# Mutations at the interface between a nanobody and a metalloprotease

The starting design was a 120-residue nanobody (VHH) that sat against its target, a metalloprotease, using its CDR3 loop and an adjoining surface formed by CDR1, CDR2 and the framework. All structures and effects on binding were model predictions, and none was tested in an assay.

Target sequence: MRIQVSRTGGFAGIARDGEVETSGRADASEWEALAEAAVGASPGGRPAGVPDGFRYRITVGDRTVDCADPRLTEAQRTLISRVLKEGA

Starting nanobody: QVQLVESGGGVVQPGRSLRLSCAASGFISRISAIGWYRQAPGKQRELVASILPRSGSTNYADSVKGRFTISRDNSKNTMYLQMNSLKPEDTAVYYCATDYEYDYIMSLYWGQGTQVTVSS

Predicted starting complex, target first:
Amino acid sequence: MRIQVSRTGGFAGIARDGEVETSGRADASEWEALAEAAVGASPGGRPAGVPDGFRYRITVGDRTVDCADPRLTEAQRTLISRVLKEGA
Amino acid sequence: QVQLVESGGGVVQPGRSLRLSCAASGFISRISAIGWYRQAPGKQRELVASILPRSGSTNYADSVKGRFTISRDNSKNTMYLQMNSLKPEDTAVYYCATDYEYDYIMSLYWGQGTQVTVSS
């Protein structure tokens, strides 16, 4: 399972990306459960009228979810943090 | 959390100078970028200047390049915007802002704003 996260926004213009391939990982089932929870959540609200707000795009296989702070679910926040921390 | 307090606004004549200050408190080590925005009446808030704390790299809007200078005093956790050769079109509320990072999640924080009025 391929899990990708992109973070965009802010006034500094610095994007950040991460990617994890779960195939062959000892922790694959943990990653896959977290990814399913993150993309199964209802889409959070769109960033409302705040210039240069931060946005996240989560891609799990063929599914993509756009989400943004402060409407990130706990699963989305956890997945984003782990992918950006640990992914290549 | 981080807290931002602006000061230094006022009323000045065209061609004069002002220095804005932004004092930061709280978890300031988590700040990844610091900037100044401005909002004139009836207009959208626009980025004026920014600085990356670690590299010192700066960026300016074309309308202020050569006239405004952003700087930091790390010992005071304070950022400054030196505004020279002020023009009536620089009249706006000026906001200090930070890109704040916690556990790879980014947030944008704002101060309360300080009014700058340039009038003849």
């Amino acid at each position: 399972m391929r899990i990708q996260v992109s973070r965009t926004g802010g006034f500094a213009g610095i994007a950040r990306d991460g990617e994890v391939e779960t195939s062959g990982r000892a922790d694959a089932s943990e990653w896959e459960a977290l990814a399913e929870a993150a993309v199964g959540a209802s889409p959070g609200g769109r960033p409302a009228g705040v210039p240069d707000g931060f946005r996240y795009r989560i891609t799990v296989g063929d599914r993509t979810v756009d989400c943004a702070d402060p409407r990130l679910t706990e699963a989305q926040r956890t997945l984003i943090s782990r992918v950006l921390k640990e992914g290549a | 959390q981080v807290q931002l307090v602006e000061s230094g606004g006022g009323v000045v004549q065209p061609g004069r100078s002002l220095r804005l200050s932004c004092a930061a408190s709280g978890f300031i080590s988590r700040i990844s970028a610091i900037g100044w925005y401005r909002q004139a009446p009836g207009k959208q808030r626009e980025l004026v200047a920014s600085i990356l704390p670690r590299s010192g790299s700066t960026n300016y809007a074309d309308s202020v390049k050569g006239r405004f200078t952003i700087s930091r005093d790390n010992s005071k956790n304070t950022m400054y915007l030196q505004m020279n050769s002020l023009k009536p079109e620089d009249t706006a509320v000026y906001y200090c802002a930070t890109d704040y990072e916690y556990d790879y999640i980014m947030s944008l924080y704002w101060g309360q704003g300080t009014q700058v009025t340039v009038s003849s």

Residues are numbered sequentially along each chain, not by an antibody scheme. The interface centred on target Phe11, a loop residue surrounded by Ala33, Tyr37, Leu47, Ser50, Asp99 and Leu108 of the binder. Nearby, binder Tyr37 hydrogen-bonded to target Asp52, and binder Leu52 rested on target Ala12.

CDR3 also reached the target's strands and helical surface. Its Glu101 formed a salt bridge with target Arg7, its Asp103 hydrogen-bonded to target Ser81, and its Tyr104, Ile105 and Met106 supplied further packing. Each mutant was compared with its parent, the best design up to that point.

## Met106 to Ala

Mutating Met106 to Ala in CDR3 gave a better predicted binder, which became the parent. Like methionine, alanine lay against the target strand residues Arg7 and Phe54 and made a backbone hydrogen bond to target Tyr56. The neighbouring binder Ile105 gained a contact with target Ser81. The long side chain was thus unnecessary for reaching these partners, and removing it may have let the loop settle more comfortably.

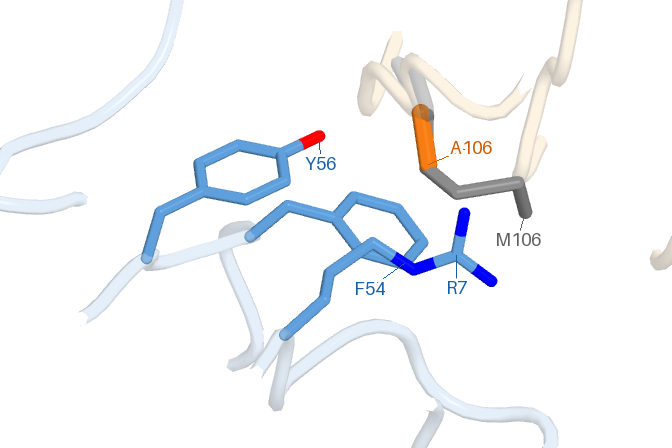
Met106 to Ala, with the old side chain in gray, the new one in orange, and target Arg7, Phe54 and Tyr56 in blue. These views use one predicted model apiece and draw its polar contacts as dashes; a bond that most other predictions lack is treated as absent in the text.

## Asp99 to Glu, Tyr104 to Arg and Leu108 to Ile

The CDR3 mutant combining Asp99 to Glu, Tyr104 to Arg and Leu108 to Ile came out ahead in the prediction, and all three mutations were carried forward. Glu99 did what aspartate had done in the parent, contacting target Gly10, Phe11 and Phe54 and hydrogen-bonding to the backbone of Phe11 and Ala12. Arg104 kept the backbone hydrogen bond to target Arg7 and the packing against Leu84 and Lys85, although it brought a positive charge close to target Arg16, on which the tyrosine had rested.

Ile108 reached target Asp52 and Phe54 in addition to Phe11. Elsewhere, binder Asp103 gained a salt bridge with target Lys85, while binder Ile105 lost its contact with target Ser81 and binder Ser107 its hydrogen bond to target Asp69. The wider packing and new ion pair may have outweighed these costs, but no single mutation could be credited.

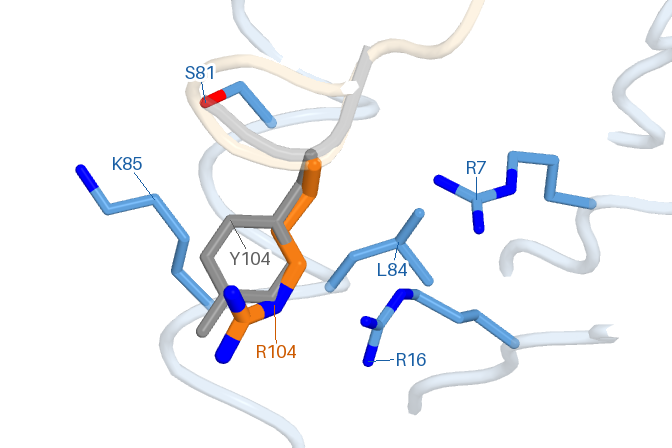
Tyr104 to Arg, with target Arg7, Arg16, Ser81, Leu84 and Lys85.

## Ala97 to Arg

Ala97 to Arg, at the base of CDR3, was predicted to be highly damaging. Alanine had only grazed target Phe11, and the mutant could not be placed on the target with confidence. A long, charged side chain probably had too little room beside the residues enclosing the phenyl ring.

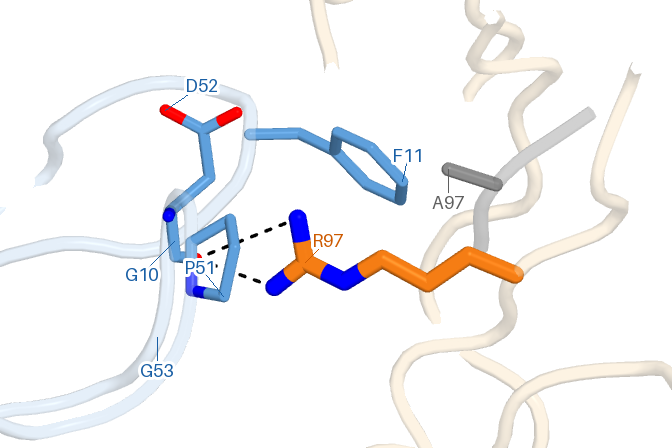
Ala97 to Arg, with target Gly10, Phe11, Pro51, Asp52 and Gly53.

## Ala106 to Met

Reverting Ala106 to Met was expected to reduce affinity, so alanine stayed. Both residues contacted target Arg7 and Phe54 and made the backbone hydrogen bond to Tyr56. The contacts did not explain the difference, but the preference for alanine had persisted after three other changes to CDR3.

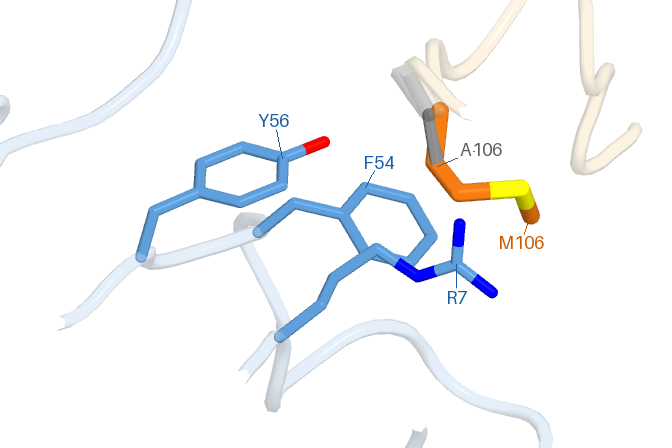
Ala106 to Met, with target Arg7, Phe54 and Tyr56.

## Ala33 to Leu

With Ala33 mutated to Leu in CDR1, the nanobody was a far poorer predicted binder. Alanine had sat against target Phe11, whereas leucine made no consistent contact with the target. Binder Ile34 now met Phe11, and binder Ser107 regained its hydrogen bond to target Asp69. However, binder Glu99 lost its bond to the backbone of target Ala12, and binder Glu101 lost a salt bridge that it made with target Arg16 in the parent. These scattered changes suggested that the added bulk had shifted the nanobody on the target.

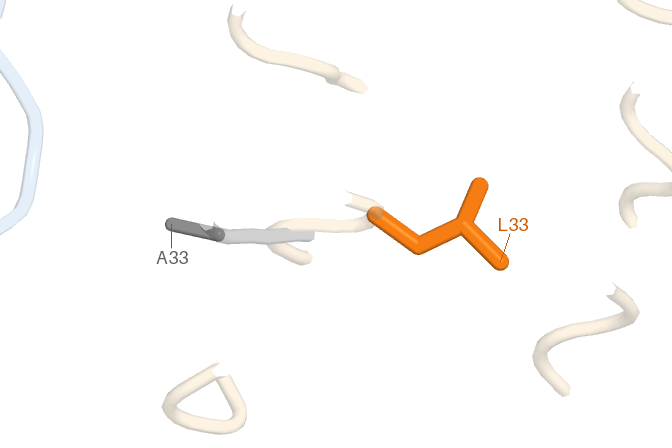
Ala33 to Leu, with the parent binder superimposed on the mutant's pose.

## Ala106 to Asp

The Ala106 to Asp mutant came out far behind in the prediction. No reliable binding mode emerged, whereas alanine had fitted against target Arg7 and Phe54. Although a nearby arginine might seem to invite an acidic residue, a carboxylate pressed against Phe54 would probably have had to shed water without finding adequate polar partners.

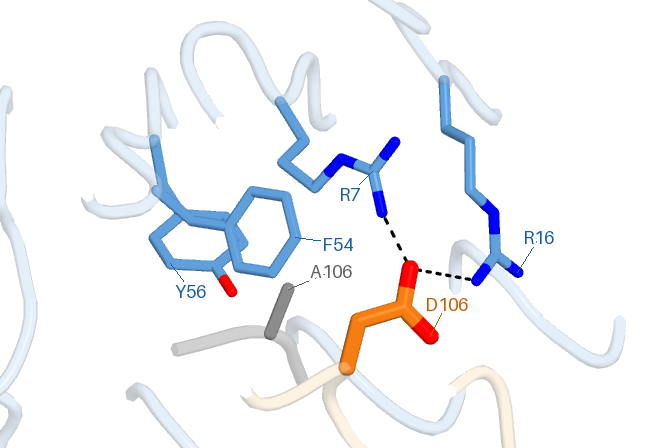
Ala106 to Asp, with target Arg7, Arg16, Phe54 and Tyr56.

## Thr98 to Pro, Glu101 to Tyr and Asp103 to Lys

Together, Thr98 to Pro, Glu101 to Tyr and Asp103 to Lys were expected to reduce affinity sharply. The mutant's position on the target was uncertain. In the parent's CDR3, Thr98 had only brushed target Phe11, but Glu101 had paired with target Arg7 and Arg16, and Asp103 with target Lys85. Removing two acids and adding a lysine plausibly spoiled the match to this basic surface, and proline may have distorted the base of the loop. These effects could not be separated.

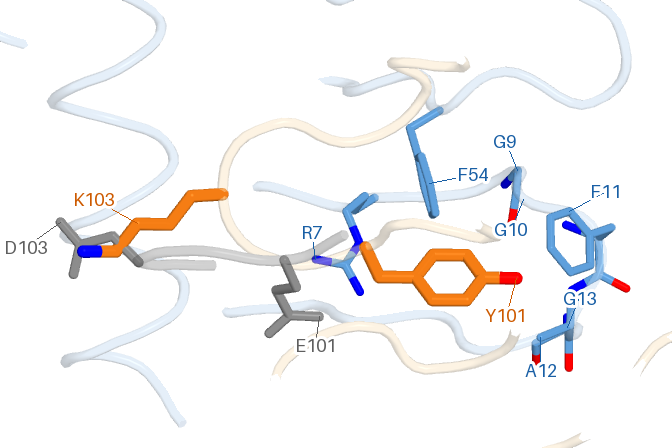
Glu101 to Tyr and Asp103 to Lys, overlaid on the parent's pose, with target residues including Arg7, Phe11 and Phe54.

## Glu99 to Asn

Changing Glu99 to Asn produced a poorer predicted binder. Asparagine preserved this CDR3 position's packing against target Gly10, Phe11 and Phe54 and its hydrogen bond to the Phe11 backbone, but lost the bond to Ala12. A carboxylate can accept hydrogen bonds through two oxygens and an amide through only one, which may explain why both aspartate and glutamate had been able to engage the two consecutive target residues.

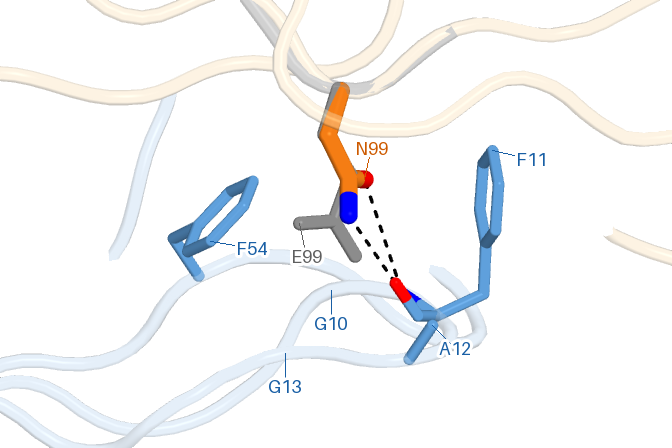
Glu99 to Asn, with target Gly10, Phe11, Ala12, Gly13 and Phe54.

## Asp103 to Pro

Asp103 to Pro, midway along CDR3, was predicted to be damaging. Aspartate had hydrogen-bonded to target Ser81 through both backbone and side chain and formed a salt bridge with target Lys85. Proline, which has neither a charge nor a backbone NH, merely skimmed Ser81. A new contact between binder Ile105 and target Tyr56 apparently did not make up for these polar links to the helix.

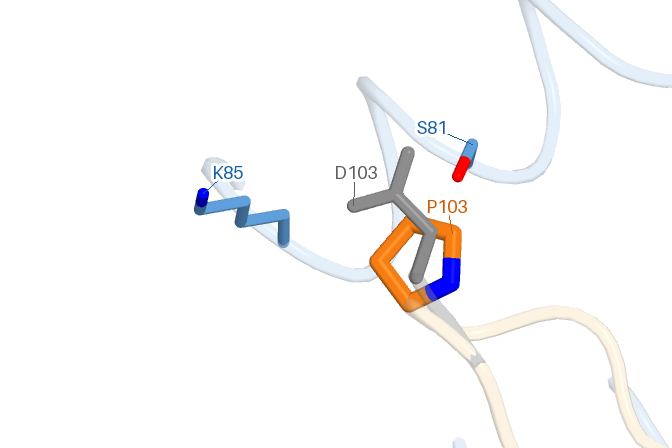
Asp103 to Pro, with target Ser81 and Lys85.

## Ser107 to Ala

Ser107 to Ala was predicted to be tolerated, leaving the mutant about level with the parent, which was retained. This CDR3 serine had made only glancing contact with target Phe54 and Asp69, and alanine kept the light touch on Phe54. The hydroxyl group therefore seemed to contribute little.

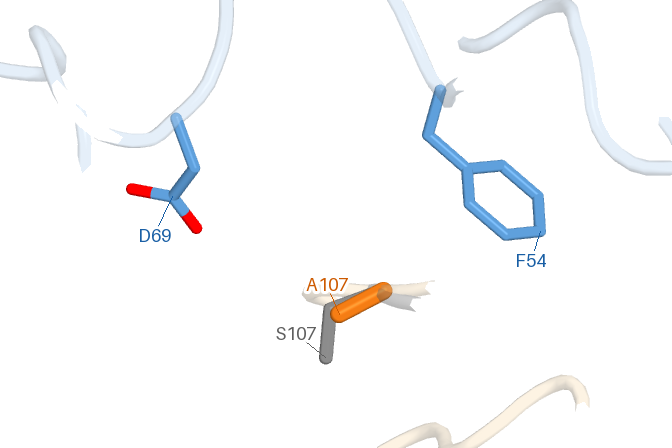
Ser107 to Ala, with target Phe54 and Asp69.

## Ser107 to Ile

The Ser107 to Ile mutant was expected to be a much weaker binder. It yielded no trustworthy complex from which to read contacts. Since serine and alanine had been interchangeable, the likely problem was size or shape: a β-branched side chain could have crowded target Phe54 and Asp69 or altered the conformation of CDR3.

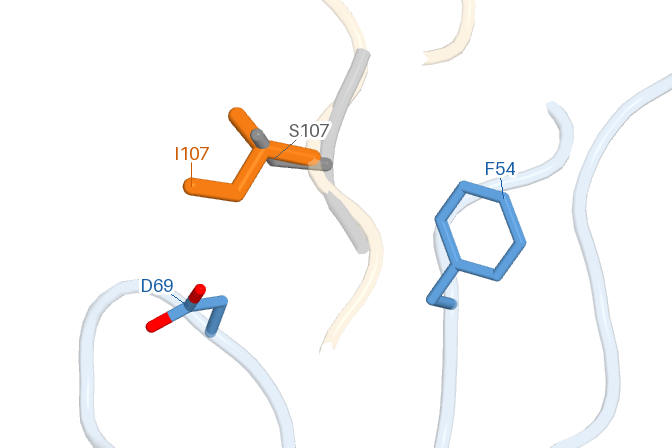
Ser107 to Ile, overlaid on the parent's pose, with target Phe54 and Asp69.

## Glu101 to Tyr

On its own, Glu101 to Tyr put the mutant far behind in the prediction. Tyrosine lay against target Arg7 and hydrogen-bonded to it, but the salt bridges to Arg7 and Arg16 were gone, and binder Ile108 no longer met target Phe11. A neutral aromatic group appeared to be a poor substitute for a negative charge beside two arginines. This mutation may also have contributed to the result for the earlier triple mutant that contained it.

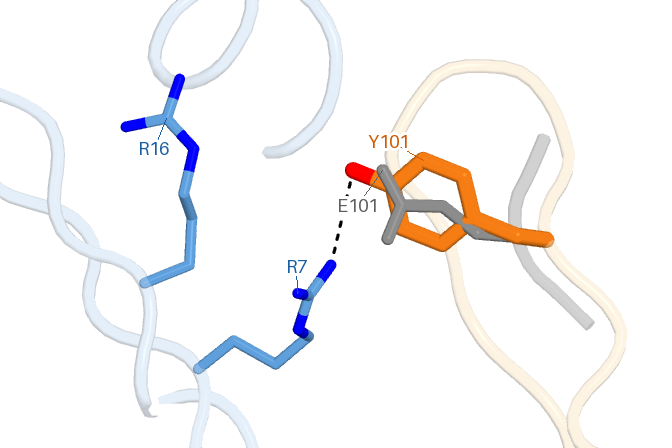
Glu101 to Tyr, with target Arg7 and Arg16.

## Leu52 to Tyr, Ala97 to Val and Thr98 to Trp

Combining Leu52 to Tyr in CDR2 with Ala97 to Val and Thr98 to Trp in CDR3 was predicted to be severely damaging. In the parent, Leu52 had only lightly touched target Ala12, and the other two residues had lain at the margin of target Phe11. The mutant had no well-defined placement. All three side chains grew, so crowding around the target loop was plausible, although it could not be traced to any one of them.

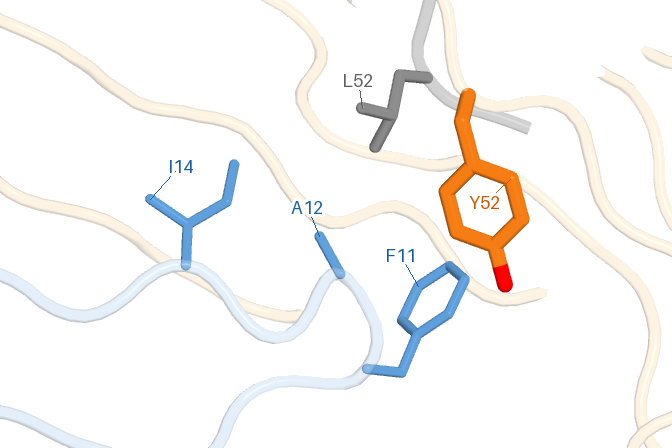
Leu52 to Tyr, with target Phe11, Ala12 and Ile14.

## Ile34 to Met, Glu99 to Tyr and Ile105 to Val

The mutant carrying Ile34 to Met, Glu99 to Tyr and Ile105 to Val was a far poorer predicted binder. Its orientation was unresolved, leaving only the parent's contacts as a guide. Tyrosine removed the carboxylate that had bonded to the backbone of target Phe11 and Ala12, and valine shortened a side chain that had leaned on target Arg77 and Ile80. Either could have mattered, as could the change at CDR1 Ile34, despite its marginal contact with Phe11.

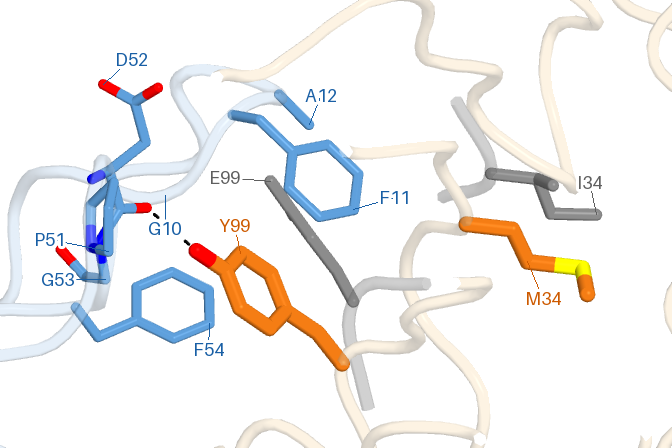
Glu99 to Tyr and Ile34 to Met, with target residues including Phe11, Ala12, Asp52 and Phe54.

## Ser32 to Thr

Ser32 to Thr in CDR1 was expected to enhance affinity, and this mutant became the parent. Serine had made no consistent contact with the target, while threonine just reached target Ile14. Its extra methyl group may have added a little hydrophobic contact or steadied CDR1, but so faint a touch did not fully explain the gain.

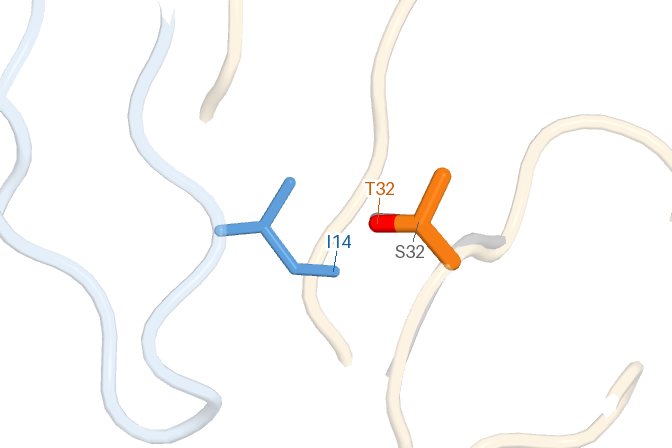
Ser32 to Thr, with target Ile14.

## Ser50 to Val, Ala97 to Lys and Thr98 to Tyr

With Ser50 to Val, Ala97 to Lys and Thr98 to Tyr, the nanobody was expected to be a far weaker binder. The complex could not be modelled with confidence. All three original residues had bordered target Phe11, with Ser50 of CDR2 making the most substantial contact. As with arginine earlier, a long cation at binder position 97 may have obstructed this pocket, though the other two enlargements could also have done so.

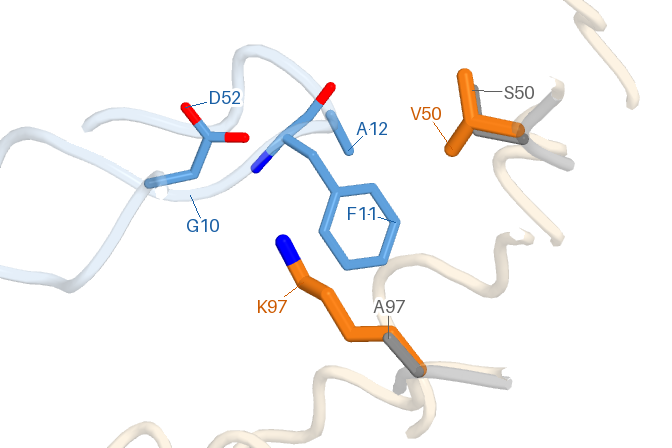
Ala97 to Lys and Ser50 to Val, overlaid on the parent's pose, with target Gly10, Phe11, Ala12 and Asp52.

## Ser50 to Ile, Ile105 to Tyr and Ala106 to Asp

The combination of Ser50 to Ile, Ile105 to Tyr and Ala106 to Asp came out far behind in the prediction. It added bulk beside target Phe11 and the helical Arg77 and Ile80, placed a charge beside Phe54, and gave no dependable binding mode. Ala106 to Asp had already been highly unfavourable alone, so little could be concluded about the other two mutations.

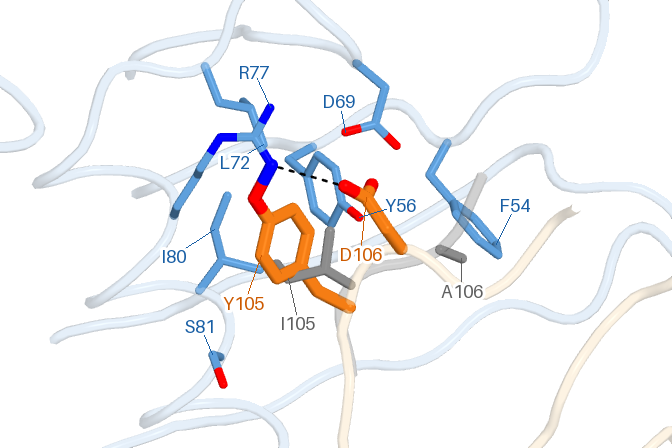
Ile105 to Tyr and Ala106 to Asp, with target residues including Phe54, Tyr56, Arg77 and Ile80.

## Ala106 to Met

In the parent that now carried Thr32, Ala106 to Met was expected to reduce affinity greatly. Methionine again kept the contacts with target Arg7, Phe54 and Tyr56. This time, however, binder Glu101 lost its salt bridge with target Arg16, binder Arg104 its packing against that same arginine, and binder Ile108 its contact with target Phe11. The larger side chain seemed to be accommodated at the expense of its CDR3 neighbours.

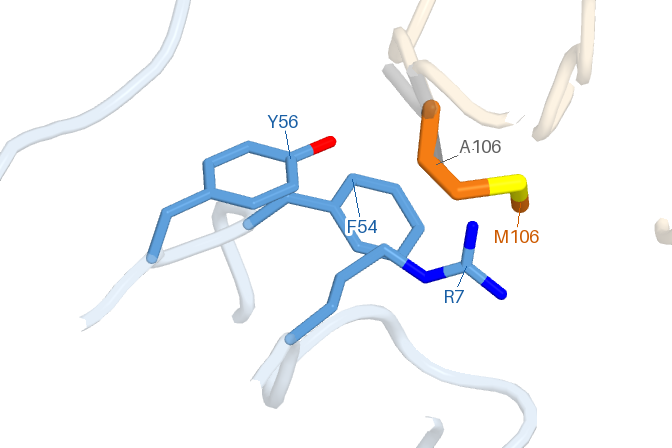
Ala106 to Met, shown beside target Arg7, Phe54 and Tyr56.

## Glu99 to Met, Asp103 to Lys and Ala106 to Met

Glu99 to Met, Asp103 to Lys and Ala106 to Met were jointly predicted to be very damaging. No convincing arrangement on the target was found. Each CDR3 change had a plausible cost: Met99 lacked the carboxylate that had held the target loop, Lys103 put a like charge near target Lys85, and Met106 had twice been disfavoured alone. Their individual shares remained unknown.

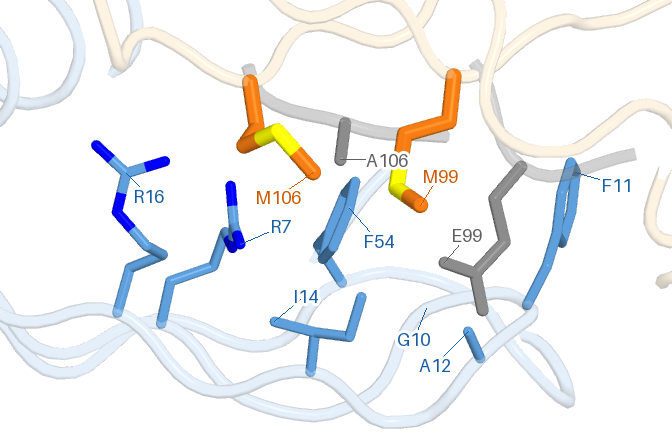
Glu99 to Met and Ala106 to Met, with target residues including Arg7, Phe11, Arg16 and Phe54.

## The final design and the target's preferences

The best design carried Ser32 to Thr, Asp99 to Glu, Tyr104 to Arg, Met106 to Ala and Leu108 to Ile. It was a far better predicted binder than the starting nanobody, and its interface was modelled with moderate confidence.

Final nanobody: QVQLVESGGGVVQPGRSLRLSCAASGFISRITAIGWYRQAPGKQRELVASILPRSGSTNYADSVKGRFTISRDNSKNTMYLQMNSLKPEDTAVYYCATEYEYDRIASIYWGQGTQVTVSS

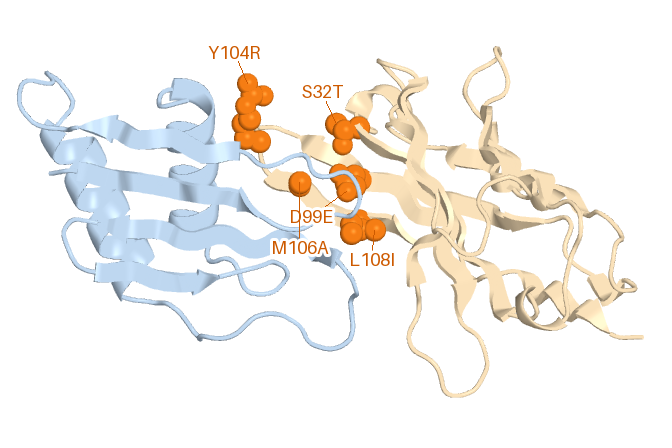
The final complex, with the target in pale blue, the binder in pale orange and the side chains that differ from the start as orange spheres.

The predictions favoured a close-fitting pocket for target Phe11, lined by binder Ala33, Tyr37, Leu47, Ser50, Glu99 and Ile108, with framework Arg45 and Trp110 resting on target Pro51. They also favoured three acidic side chains in CDR3: position 99 for the backbone of target Phe11 and Ala12, position 101 for target Arg7 and Arg16, and position 103 for target Lys85. Binder Arg104 and Ile105 covered the helical surface, although neither position was varied alone. Alanine was preferred at binder position 106 and threonine at 32, while serine or alanine served at 107.

The changes to avoid, according to the predictions, were removal of any of the three acids, bulk at binder positions 33 and 107, a long cation at 97, and methionine or aspartate at 106. Slight contact with this target did not imply spare room, and small side chains were favoured even at 97 and 107, where they scarcely reached it.